# Side-chain replacements in an antibody Fv directed at a DUF2442 protein

The starting design is a 235-residue antibody Fv modelled against a DUF2442 domain-containing protein from Pseudomonadota. It sits across a surface of strands, loops and helices, with both variable domains contributing. All structures and binding effects described here are computed, and none is measured.

Target sequence: MDWDVVKVKPLDGYRLHLKLADGKEGIVDLTPLLSKKGFQELQDRDYFCRVFPFLGALTWPNGQDISPEWVLEHLTPNTEEVPV

Starting design: VH: QVQLVQSGAEVKKPGASVKVSCKASGYTFTSSGINWMRQAPGQGLEWMGWIRTFRGGTTYADKFQGRVTFTLDTSISTAYMELSRLRSDDTAVYYCARGRRGYPSPGFRLDIWGQGTLVTVSS VL: DVVMTQSPLSLPVTLGQPASISCRSSQSLSPYPGLNALHWYLQKPGQSPQLLIYLASRRFSGVPDRFSGSGSGTDFTLKISRVEAEDVGVYYCMQLITYPSTFGQGTKLEIK

Computed backbone of the complex, before any changes:
């Protein structure tokens, strides 16, 4: 699908830079999810960085995943350069 | 209680179309997808495709591309599968199932299935 | 398409004895080491399929602990430690590594 995540790059904090199948790019901040059931393991920064796209969803090695629909609702389009 | 309730059995002639409904209750309908499978008499399960209930995006198995259409009516939490140009080998029980995809819940599985809808195609 | 091959296709078992069902895929079901996109379903006579095991080894809610799943890559196993009468039905493995998702042919478990 056009909104499928095809590429992901971890940023500082708990943010991810994403590329979607339609070519759109943006940033999502996962900090609000870290307290949710099943997602507390992502608080480990080394584990958080092991994210990969799988069938359009953000996926972690122990089976946590985030739907592309959730990503679309929370994506900040990359229309400006991110400050360093 | 989470459930999917499908429409009743149908008898069709070759060349006709059938539309099966799948009504969801007990959960937020737009939080997951609806997958469609079929099972011919005495045979195994066959995946037909799925529809994303949030934004209606569809993925069809190539075998059914051009003959099947998935649609939604989110106001009544209902998904539909329409299969056209029916043949006798389309006789099967058709199932809908909730496909979980990541947050808000763990994905990669079909955790709730409808009761099935028998579609019989006979001349 | 990923071909899923189950063995045996017919499995007569004595009550209280163990049962083992094999599922093999034509390509790896592992998108990442330790994660396998392989699920097991049971279709009891006259019923819809029900989820037993997801991600190769994880029991779904309410599934008795006599059911266990193992394997990785292309070879997977479902085990029932002590078969009960309610376990009768057809067992299917299913992959979701790529579209279209595909099922094994089914293994019919019967009490002999």
């Amino acid at each position: 699908m056009d909104w499928d995540v095809v590429k992901v790059k971890p940023l500082d904090g708990y943010r991810l830079h994403l590329k979607l199948a339609d070519g759109k790019e943006g940033i999502v901040d996962l900090t609000p999810l870290l307290s949710k059931k099943g997602f507390q393991e992502l608080q480990d920064r080394d584990y958080f960085c092991r994210v990969f796209p799988f069938l359009g969803a953000l996926t972690w090695p122990n089976g946590q995943d985030i739907s592309p629909e959730w990503v679309l609702e929370h994506l900040t389009p990359n229309t400006e350069e991110v400050p360093v | 209680q989470v459930q999917l309730v499908q429409s009743g059995a149908e008898v069709k002639k070759p060349g006709a179309s059938v539309k099966v409904s799948c009504k969801a209750s007990g959960y937020t309908f737009t939080s997951s997808g609806i997958n469609w499978m079929r099972q011919a008499p005495g045979q195994g399960l066959e995946w037909m495709g799925w529809i994303r209930t949030f934004r209606g995006g569809t993925t069809y198995a190539d075998k059914f591309q051009g003959r099947v259409t998935f649609t939604l009516d989110t106001s009544i939490s209902t998904a539909y599968m329409e299969l056209s140009r029916l043949r006798s080998d389309d006789t099967a029980v058709y199932y809908c199932a909730r496909g979980r995809r990541g947050y808000p819940s763990p994905g990669f599985r079909l955790d709730i299935w409808g009761q099935g809808t028998l579609v019989t195609v006979s001349s | 398409d990923v071909v899923m091959t189950q063995s045996p296709l017919s499995l007569p078992v004595t009550l209280g004895q163990p049962a083992s069902i094999s599922c093999r895929s034509s390509q790896s079901l592992s998108p990442y080491p330790g994660l396998n996109a392989l699920h097991w379903y049971l279709q009891k006579p006259g019923q819809s399929p029900q989820l037993l095991i997801y991600l190769a080894s994880r029991r779904f809610s309410g599934v008795p602990d006599r059911f266990s799943g193992s394997g990785s890559g292309t070879d997977f196993t479902l085990k029932i430690s002590r078969v009960e009468a309610e376990d009768v039905g057809v067992y299917y493995c299913m992959q979701l590594i790529t579209y279209p998702s595909t099922f094994g042919q089914g293994t019919k478990l019967e009490i002999k």

The prefixes H: and L: mark the binder's heavy and light chains, and residues without a prefix belong to the target. Numbering is sequential along each chain and follows no antibody scheme.

In CDR-H3, the backbones of H:Gly102 and H:Gly107 hydrogen-bond to Asp65. H:Tyr103 lies against Leu33, Lys36, Phe39 and Trp70, and H:Phe108 against Phe54, Thr59 and Asp65. CDR-H2 covers the target's N-terminus with H:Arg52 and H:Arg55, while H:Phe54 meets Glu69 and Glu73. The light chain covers a hydrophobic patch of Phe52, Phe54, Leu55 and Pro61, and forms hydrogen bonds from L:Tyr32 to Arg50 and from L:Arg58 to the Asn62 backbone. This design is the first lead, and each variant is built on the lead current at that point.

## H:Arg52Lys and L:Ile97Leu

In simulations of the complex, the variant with H:Arg52Lys and L:Ile97Leu is predicted to bind less favorably than the starting design. Originally H:Arg52 rests on Met1 and Trp3, and L:Ile97 in CDR-L3 on Phe54. The variant cannot be placed reliably on the target, so its contacts offer no explanation. Both replacements preserve chemical class while changing shape, and neither can be blamed individually.

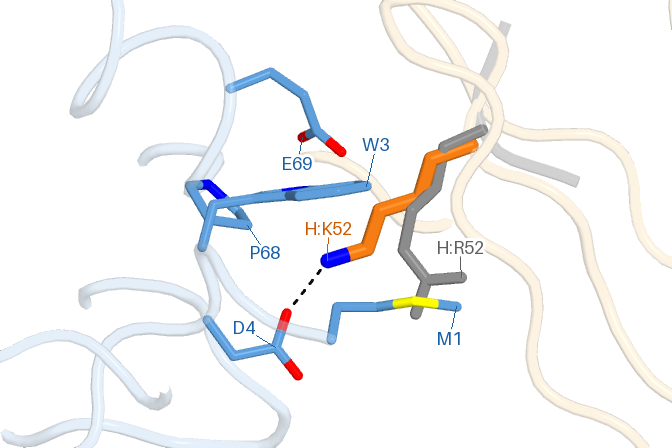
H:Arg52Lys is shown with the old side chain in gray, the new one in orange, and target residues Met1, Trp3, Asp4, Pro68 and Glu69 in blue. Each close-up shows one of several predicted models, with close polar atoms joined by dashes; the text counts only contacts that most of the models share.

## H:Gly57Leu and H:Pro106Tyr

Following H:Gly57Leu and H:Pro106Tyr, the complex shows impaired predicted binding. H:Gly57 in CDR-H2 only grazes Met1 and Trp3, whereas leucine packs against Trp3. H:Pro106 in CDR-H3 hardly reaches Asp65, whereas the tyrosine's backbone hydrogen-bonds to it. These added contacts do not explain the loss. Glycine and proline both have unusual backbone preferences, so replacing them may disturb loop shape. The pair is dropped.

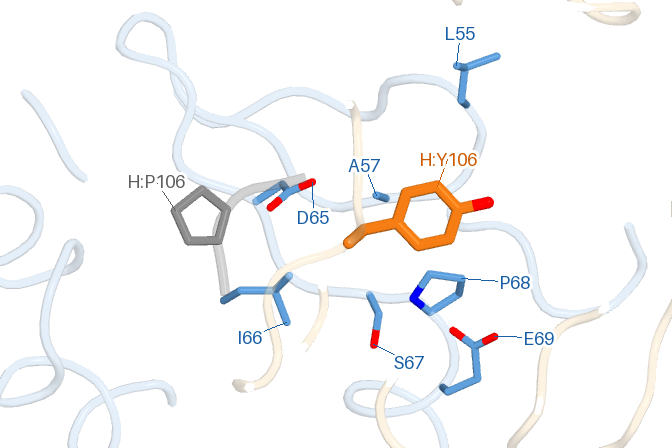
H:Pro106Tyr is shown near Leu55, Ala57 and Asp65 through Glu69, with the old binder laid onto the new pose.

## H:Gly107Lys

The H:Gly107Lys variant is predicted to keep roughly the affinity of the current lead. The glycine's backbone hydrogen bond to Asp65 disappears, as does that of H:Gly102, and the lysine only brushes Leu55 and Ala57. The contacts do not show what offsets these losses, but the two bonds appear dispensable in this setting. The starting design remains the lead.

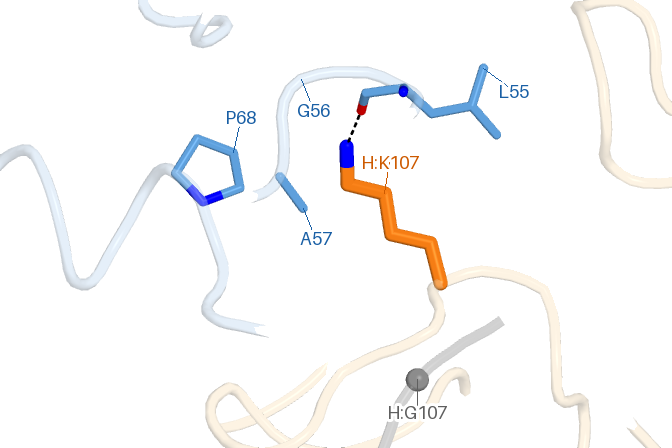
H:Gly107Lys is shown near Leu55, Gly56, Ala57 and Pro68, with the old binder superimposed on the new pose.

## H:Gly99Leu and L:Leu96Trp

Relative to the current lead, H:Gly99Leu and L:Leu96Trp together strengthen the modelled association. Neither glycine nor leucine at H:99 in CDR-H3 makes a steady target contact, and both leucine and tryptophan at L:96 in CDR-L3 lie against Leu55. Around them, H:Arg101 gains a hydrogen bond to the Leu55 backbone and H:Phe108 gains packing on the same residue, while H:Phe54 leaves Glu73.

The broad indole may cover Leu55 better, or the new leucine may support CDR-H3 from within, but their contributions cannot be separated. Both replacements are carried forward.

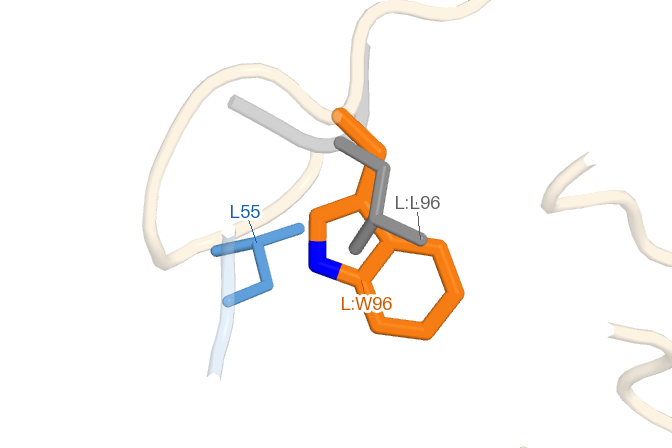
L:Leu96Trp is shown beside target Leu55.

## H:Pro106Ser

In the simulated complex, the H:Pro106Ser variant is predicted to bind less favorably than the new lead. In that lead the proline packs against Phe39 and Gln64, contacts that serine trades for a backbone hydrogen bond to Asp65. H:Tyr103 exchanges Phe39 for packing and a hydrogen bond with Trp70, H:Arg101 loses its bond to Leu55, and H:Phe54 regains Glu73. Changes so widely spread suggest that the proline ring organizes the loop, which would also fit the earlier tyrosine variant. Proline is retained.

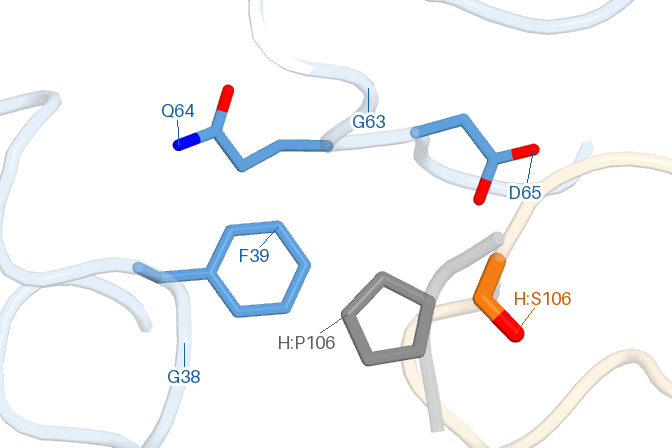
H:Pro106Ser is shown with Gly38, Phe39, Gly63, Gln64 and Asp65.

## H:Tyr103Val

After H:Tyr103Val, the complex shows impaired computed binding. Tyrosine spans Leu33, Lys36 and Phe39, while valine reaches Leu33 and Trp70. H:Pro106 also loses Phe39, and H:Phe108 loses Leu55. A short, branched side chain probably cannot replace an aromatic ring across this broad, largely nonpolar surface. The lead keeps its tyrosine.

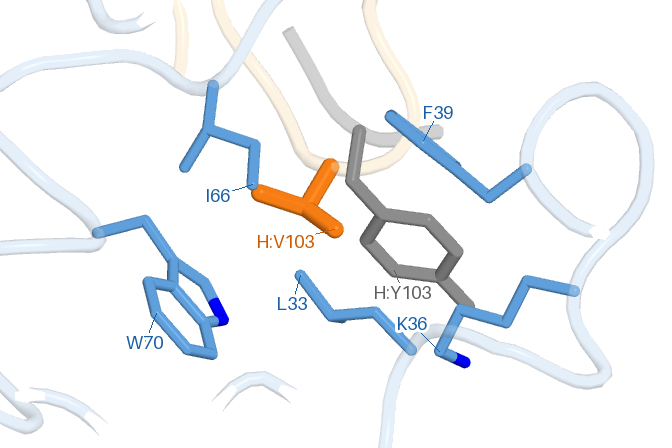
H:Tyr103Val is shown among Leu33, Lys36, Phe39, Ile66 and Trp70.

## H:Gly57Met

The H:Gly57Met variant is expected to lose considerable affinity. Where glycine scarcely meets the N-terminus, methionine packs against Asp2 and Trp3, and H:Arg52 gains a salt bridge with Asp4. H:Phe108 loses Leu55, but the contacts alone do not account for so large a penalty. Both variants with a bulky residue at H:57 fare worse, suggesting that CDR-H2 benefits from glycine's small size or backbone freedom. Glycine stays.

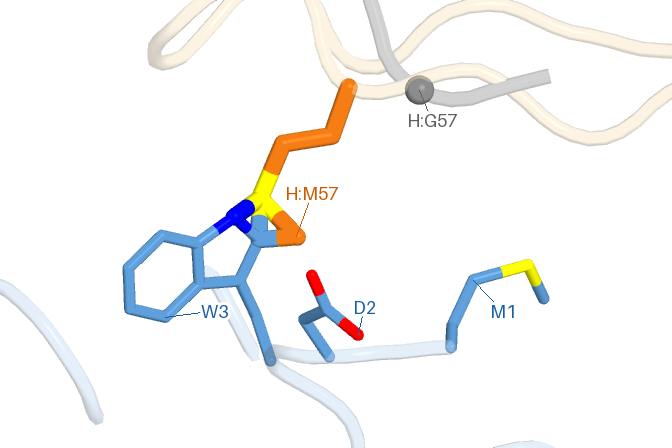
H:Gly57Met is shown next to Met1, Asp2 and Trp3.

## L:Leu35Trp and L:Ile97Trp

Compared with the current lead, L:Leu35Trp with L:Ile97Trp greatly weakens the predicted association. L:Leu35 in CDR-L1 only skims the target, whereas tryptophan lies against Phe52, Phe54, Thr59 and Pro61. At L:97, both residues contact Phe54.

Hydrogen bonds appear between the H:Tyr103 and Asp65 backbones and from the L:Pro33 backbone to Arg50, and H:Phe54 reaches Trp3. However, L:Pro31 loses both Phe52 and Phe54, and H:Gly107 loses its bond to Asp65. One or both indoles may crowd a patch that is already covered. Neither is kept.

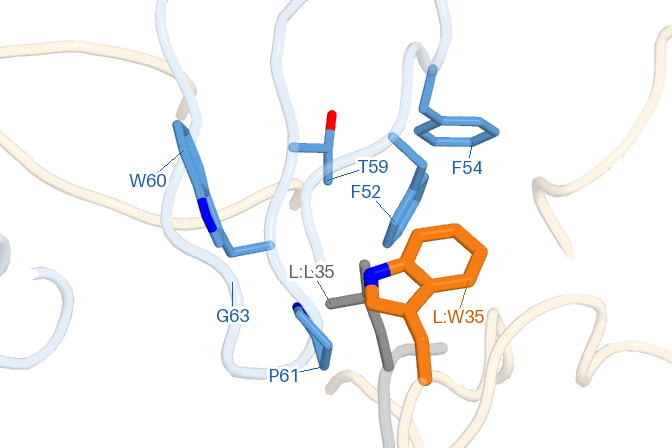
L:Leu35Trp is shown with Phe52, Phe54, Thr59, Trp60, Pro61 and Gly63.

## L:Tyr32Asn

In simulations, the L:Tyr32Asn variant is predicted to bind more favorably than the current lead. The CDR-L1 tyrosine hydrogen-bonds to Arg50 and packs against Arg50, Phe52 and Pro61, whereas asparagine keeps only Phe52. The gain is therefore not evident from the contacts. A smaller polar residue may let the loop settle more easily beside the hydrophobic patch. L:Asn32 joins the lead.

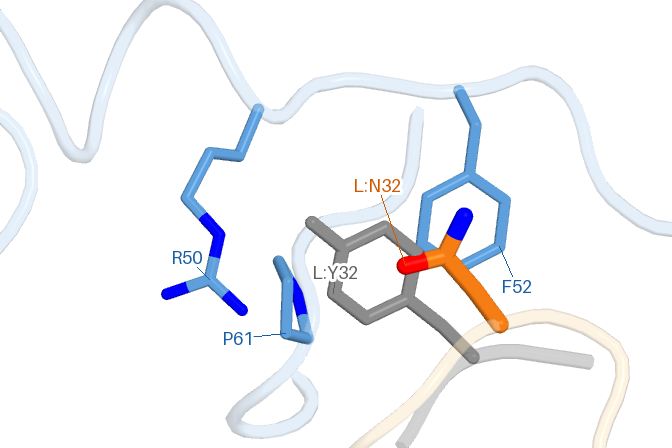
L:Tyr32Asn is shown beside Arg50, Phe52 and Pro61.

## H:Gly102Ala

Following H:Gly102Ala, the modelled complex shows severely impaired binding. The glycine's backbone bond to Asp65 is lost, and alanine has no persistent target contact. H:Arg101 also loses Ala57, and H:Pro106 loses Phe39 and Gln64. The same Asp65 bond disappears without penalty in H:Gly107Lys, so the likelier cause is a loop conformation that cannot accommodate even an added methyl group. The lead is unchanged.

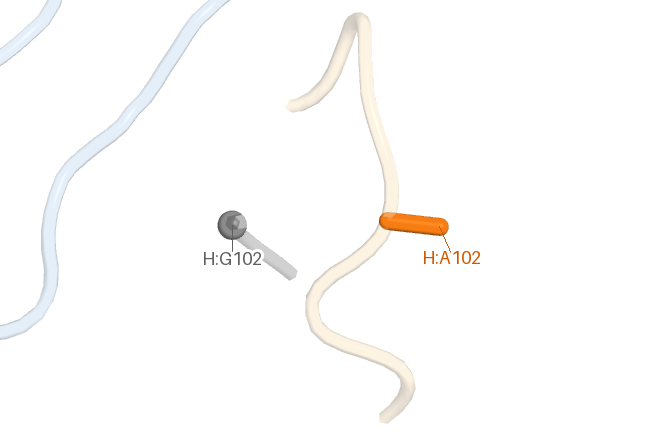
H:Gly102Ala is shown with the old binder laid onto the new pose and no target residue close enough to be drawn.

## H:Phe108Tyr

The H:Phe108Tyr variant is predicted to lose affinity by a large margin. Phenylalanine at this CDR-H3 position rests on Leu55, and tyrosine on both Phe54 and Leu55. Elsewhere, L:Asn32 gains Pro61 and L:Tyr99 gains Leu55, while H:Arg101 loses Ala57 and L:Leu35 loses Phe52. The added hydroxyl finds no hydrogen-bond partner on the target, and burying it in nonpolar surroundings may be costly. Phenylalanine is retained.

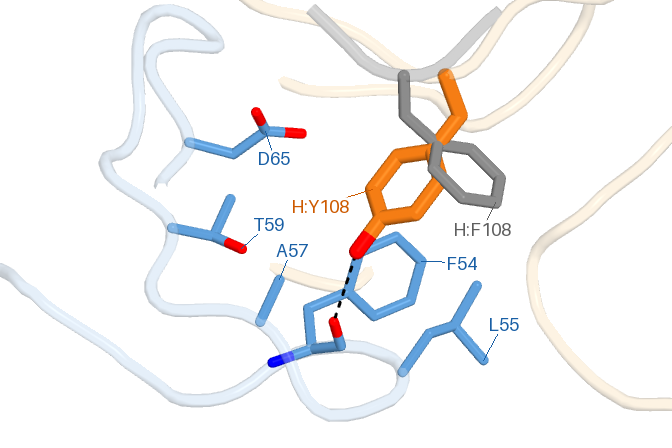
H:Phe108Tyr is shown with Phe54, Leu55, Ala57, Thr59 and Asp65.

## H:Arg55Ser and H:Arg101Met

Relative to the current lead, H:Arg55Ser with H:Arg101Met weakens the computed association. Serine keeps little of the arginine's contact with Trp3. H:Arg101 bonds to the Leu55 backbone and packs against Ala57 and Pro68, whereas methionine, whose side chain cannot donate that bond, lies against Ala57 and Ser67. New contacts of H:Phe54 with Trp3 and Pro68, and of L:Tyr99 with Leu55, apparently do not compensate. Either replacement could be responsible, and both arginines stay.

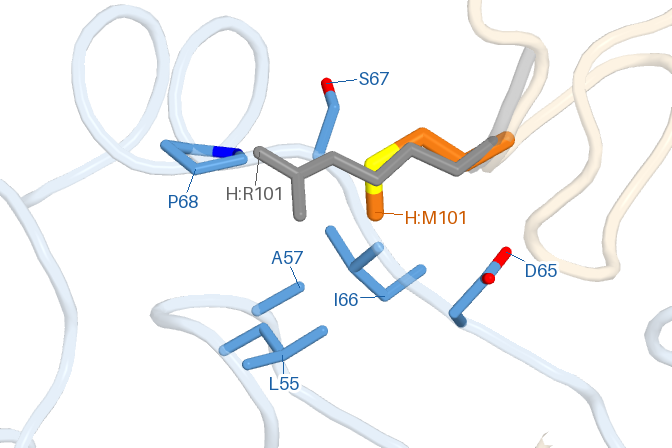
H:Arg101Met is shown near Leu55, Ala57 and Asp65 through Pro68.

## H:Arg55Lys and H:Pro106Ser

In the simulated complex, the variant with H:Arg55Lys and H:Pro106Ser is predicted to bind far less favorably than the current lead. Lysine keeps the charge but lacks arginine's flat guanidinium group and hardly contacts Trp3. Serine gives up the proline's packing on Gly38, Phe39 and Gln64 for glancing contact with Gly63 and Asp65. H:Phe54 exchanges Leu72 for Glu73, and H:Arg101 loses Ala57. H:Pro106Ser is unfavorable alone in an earlier lead and probably contributes here, while the lysine's share is uncertain. Both are discarded.

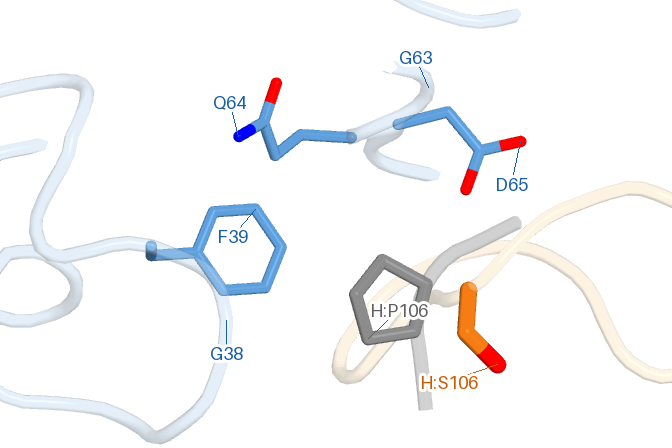
H:Pro106Ser in this paired variant is shown with Gly38, Phe39, Gly63, Gln64 and Asp65.

## L:Arg58Lys

With L:Arg58Lys, the complex shows improved predicted binding. Both residues at this CDR-L2 position hydrogen-bond to the Asn62 backbone. L:Leu35 gains packing on Pro61, while H:Arg101 loses Ala57. The slimmer lysine may preserve the polar link while letting CDR-L1 sit closer, although the contact changes are modest. The replacement is carried forward.

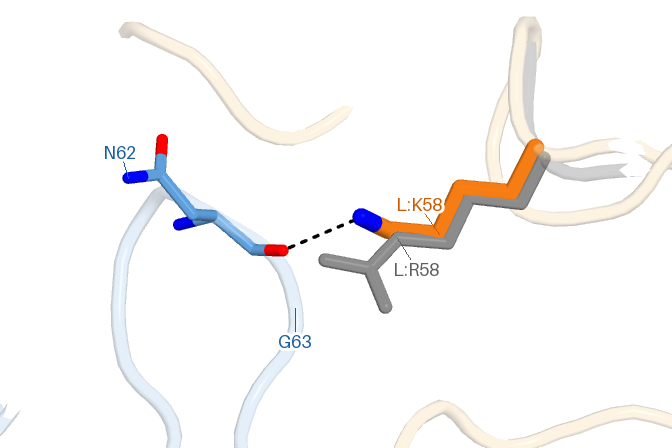
L:Arg58Lys is shown beside Asn62 and Gly63.

## H:Arg101Asn and H:Gly102Asn

The variant with H:Arg101Asn and H:Gly102Asn is expected to have much lower affinity than the current lead. H:Asn101 only grazes Asp65, giving up the arginine's bond to Leu55 and its packing on Pro68. H:Asn102 loses the glycine's bond to Asp65 and holds no steady contact. The pose shifts, and H:Tyr103 leaves Leu33, Lys36 and Phe39 to pack against Asp65 and Ile66, hydrogen-bonding to the former. This fits the sensitivity already seen at H:102, although neither replacement is isolated. The pair is not adopted.

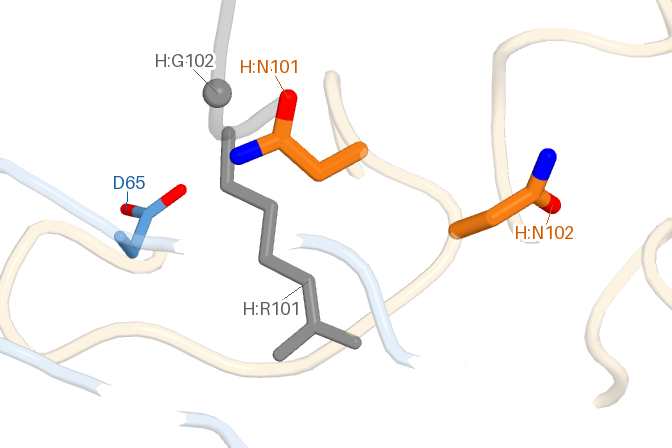
H:Arg101Asn and H:Gly102Asn are shown with Asp65, the old binder laid onto the new pose.

## The final design and what the target favors

The best design carries H:Gly99Leu, L:Tyr32Asn, L:Arg58Lys and L:Leu96Trp. Its predicted binding is far better than that of the starting design, and its interface is modelled with confidence.

Final design: VH: QVQLVQSGAEVKKPGASVKVSCKASGYTFTSSGINWMRQAPGQGLEWMGWIRTFRGGTTYADKFQGRVTFTLDTSISTAYMELSRLRSDDTAVYYCARLRRGYPSPGFRLDIWGQGTLVTVSS VL: DVVMTQSPLSLPVTLGQPASISCRSSQSLSPNPGLNALHWYLQKPGQSPQLLIYLASKRFSGVPDRFSGSGSGTDFTLKISRVEAEDVGVYYCMQWITYPSTFGQGTKLEIK

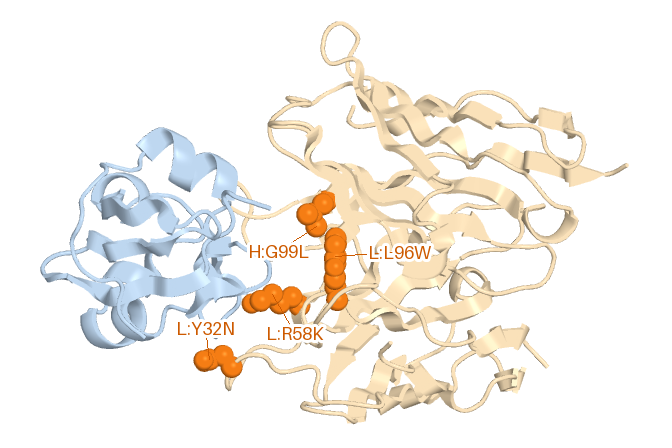
The whole final complex is shown with the target in pale blue, the binder in pale orange, and side chains that differ from the start as orange spheres.

The predictions favor a CDR-H3 that keeps its shape, with glycine at H:102 and proline at H:106. This loop presents the backbones of H:Gly102, H:Gly107 and H:Phe108 to Asp65, although H:107 tolerates lysine in the starting design. Its preferred side chains are a long hydrogen-bond donor, arginine, at H:101 for the Leu55 backbone, an aromatic ring at H:103 for Leu33, Lys36 and Phe39, and a ring without a hydroxyl at H:108 for Phe54 and Leu55.

On the light chain, the predictions favor close, uncrowded coverage of the hydrophobic patch. L:Pro31, L:Leu35, L:Ala37 and L:Ile97 supply small to medium nonpolar groups around Phe54, and a compact L:Asn32 meets Phe52. The aromatic L:Trp96 and L:Tyr99 cover Leu55, with the tryptophan supported only in combination with H:Leu99. At the margins, lysine at L:58 suits the Asn62 backbone, H:Phe54 lies on Glu69 and Leu72, and arginines at H:52 and H:55 cover Met1 and Trp3, though the evidence for these arginines comes from paired replacements.

The predictions disfavor bulk at H:57, a side chain at H:102, loss of the H:106 proline, valine at H:103, tyrosine at H:108, and tryptophans at L:35 and L:97 together. Added contacts alone are a poor guide on this target, where preserving loop shape and neighboring packing appears to matter more.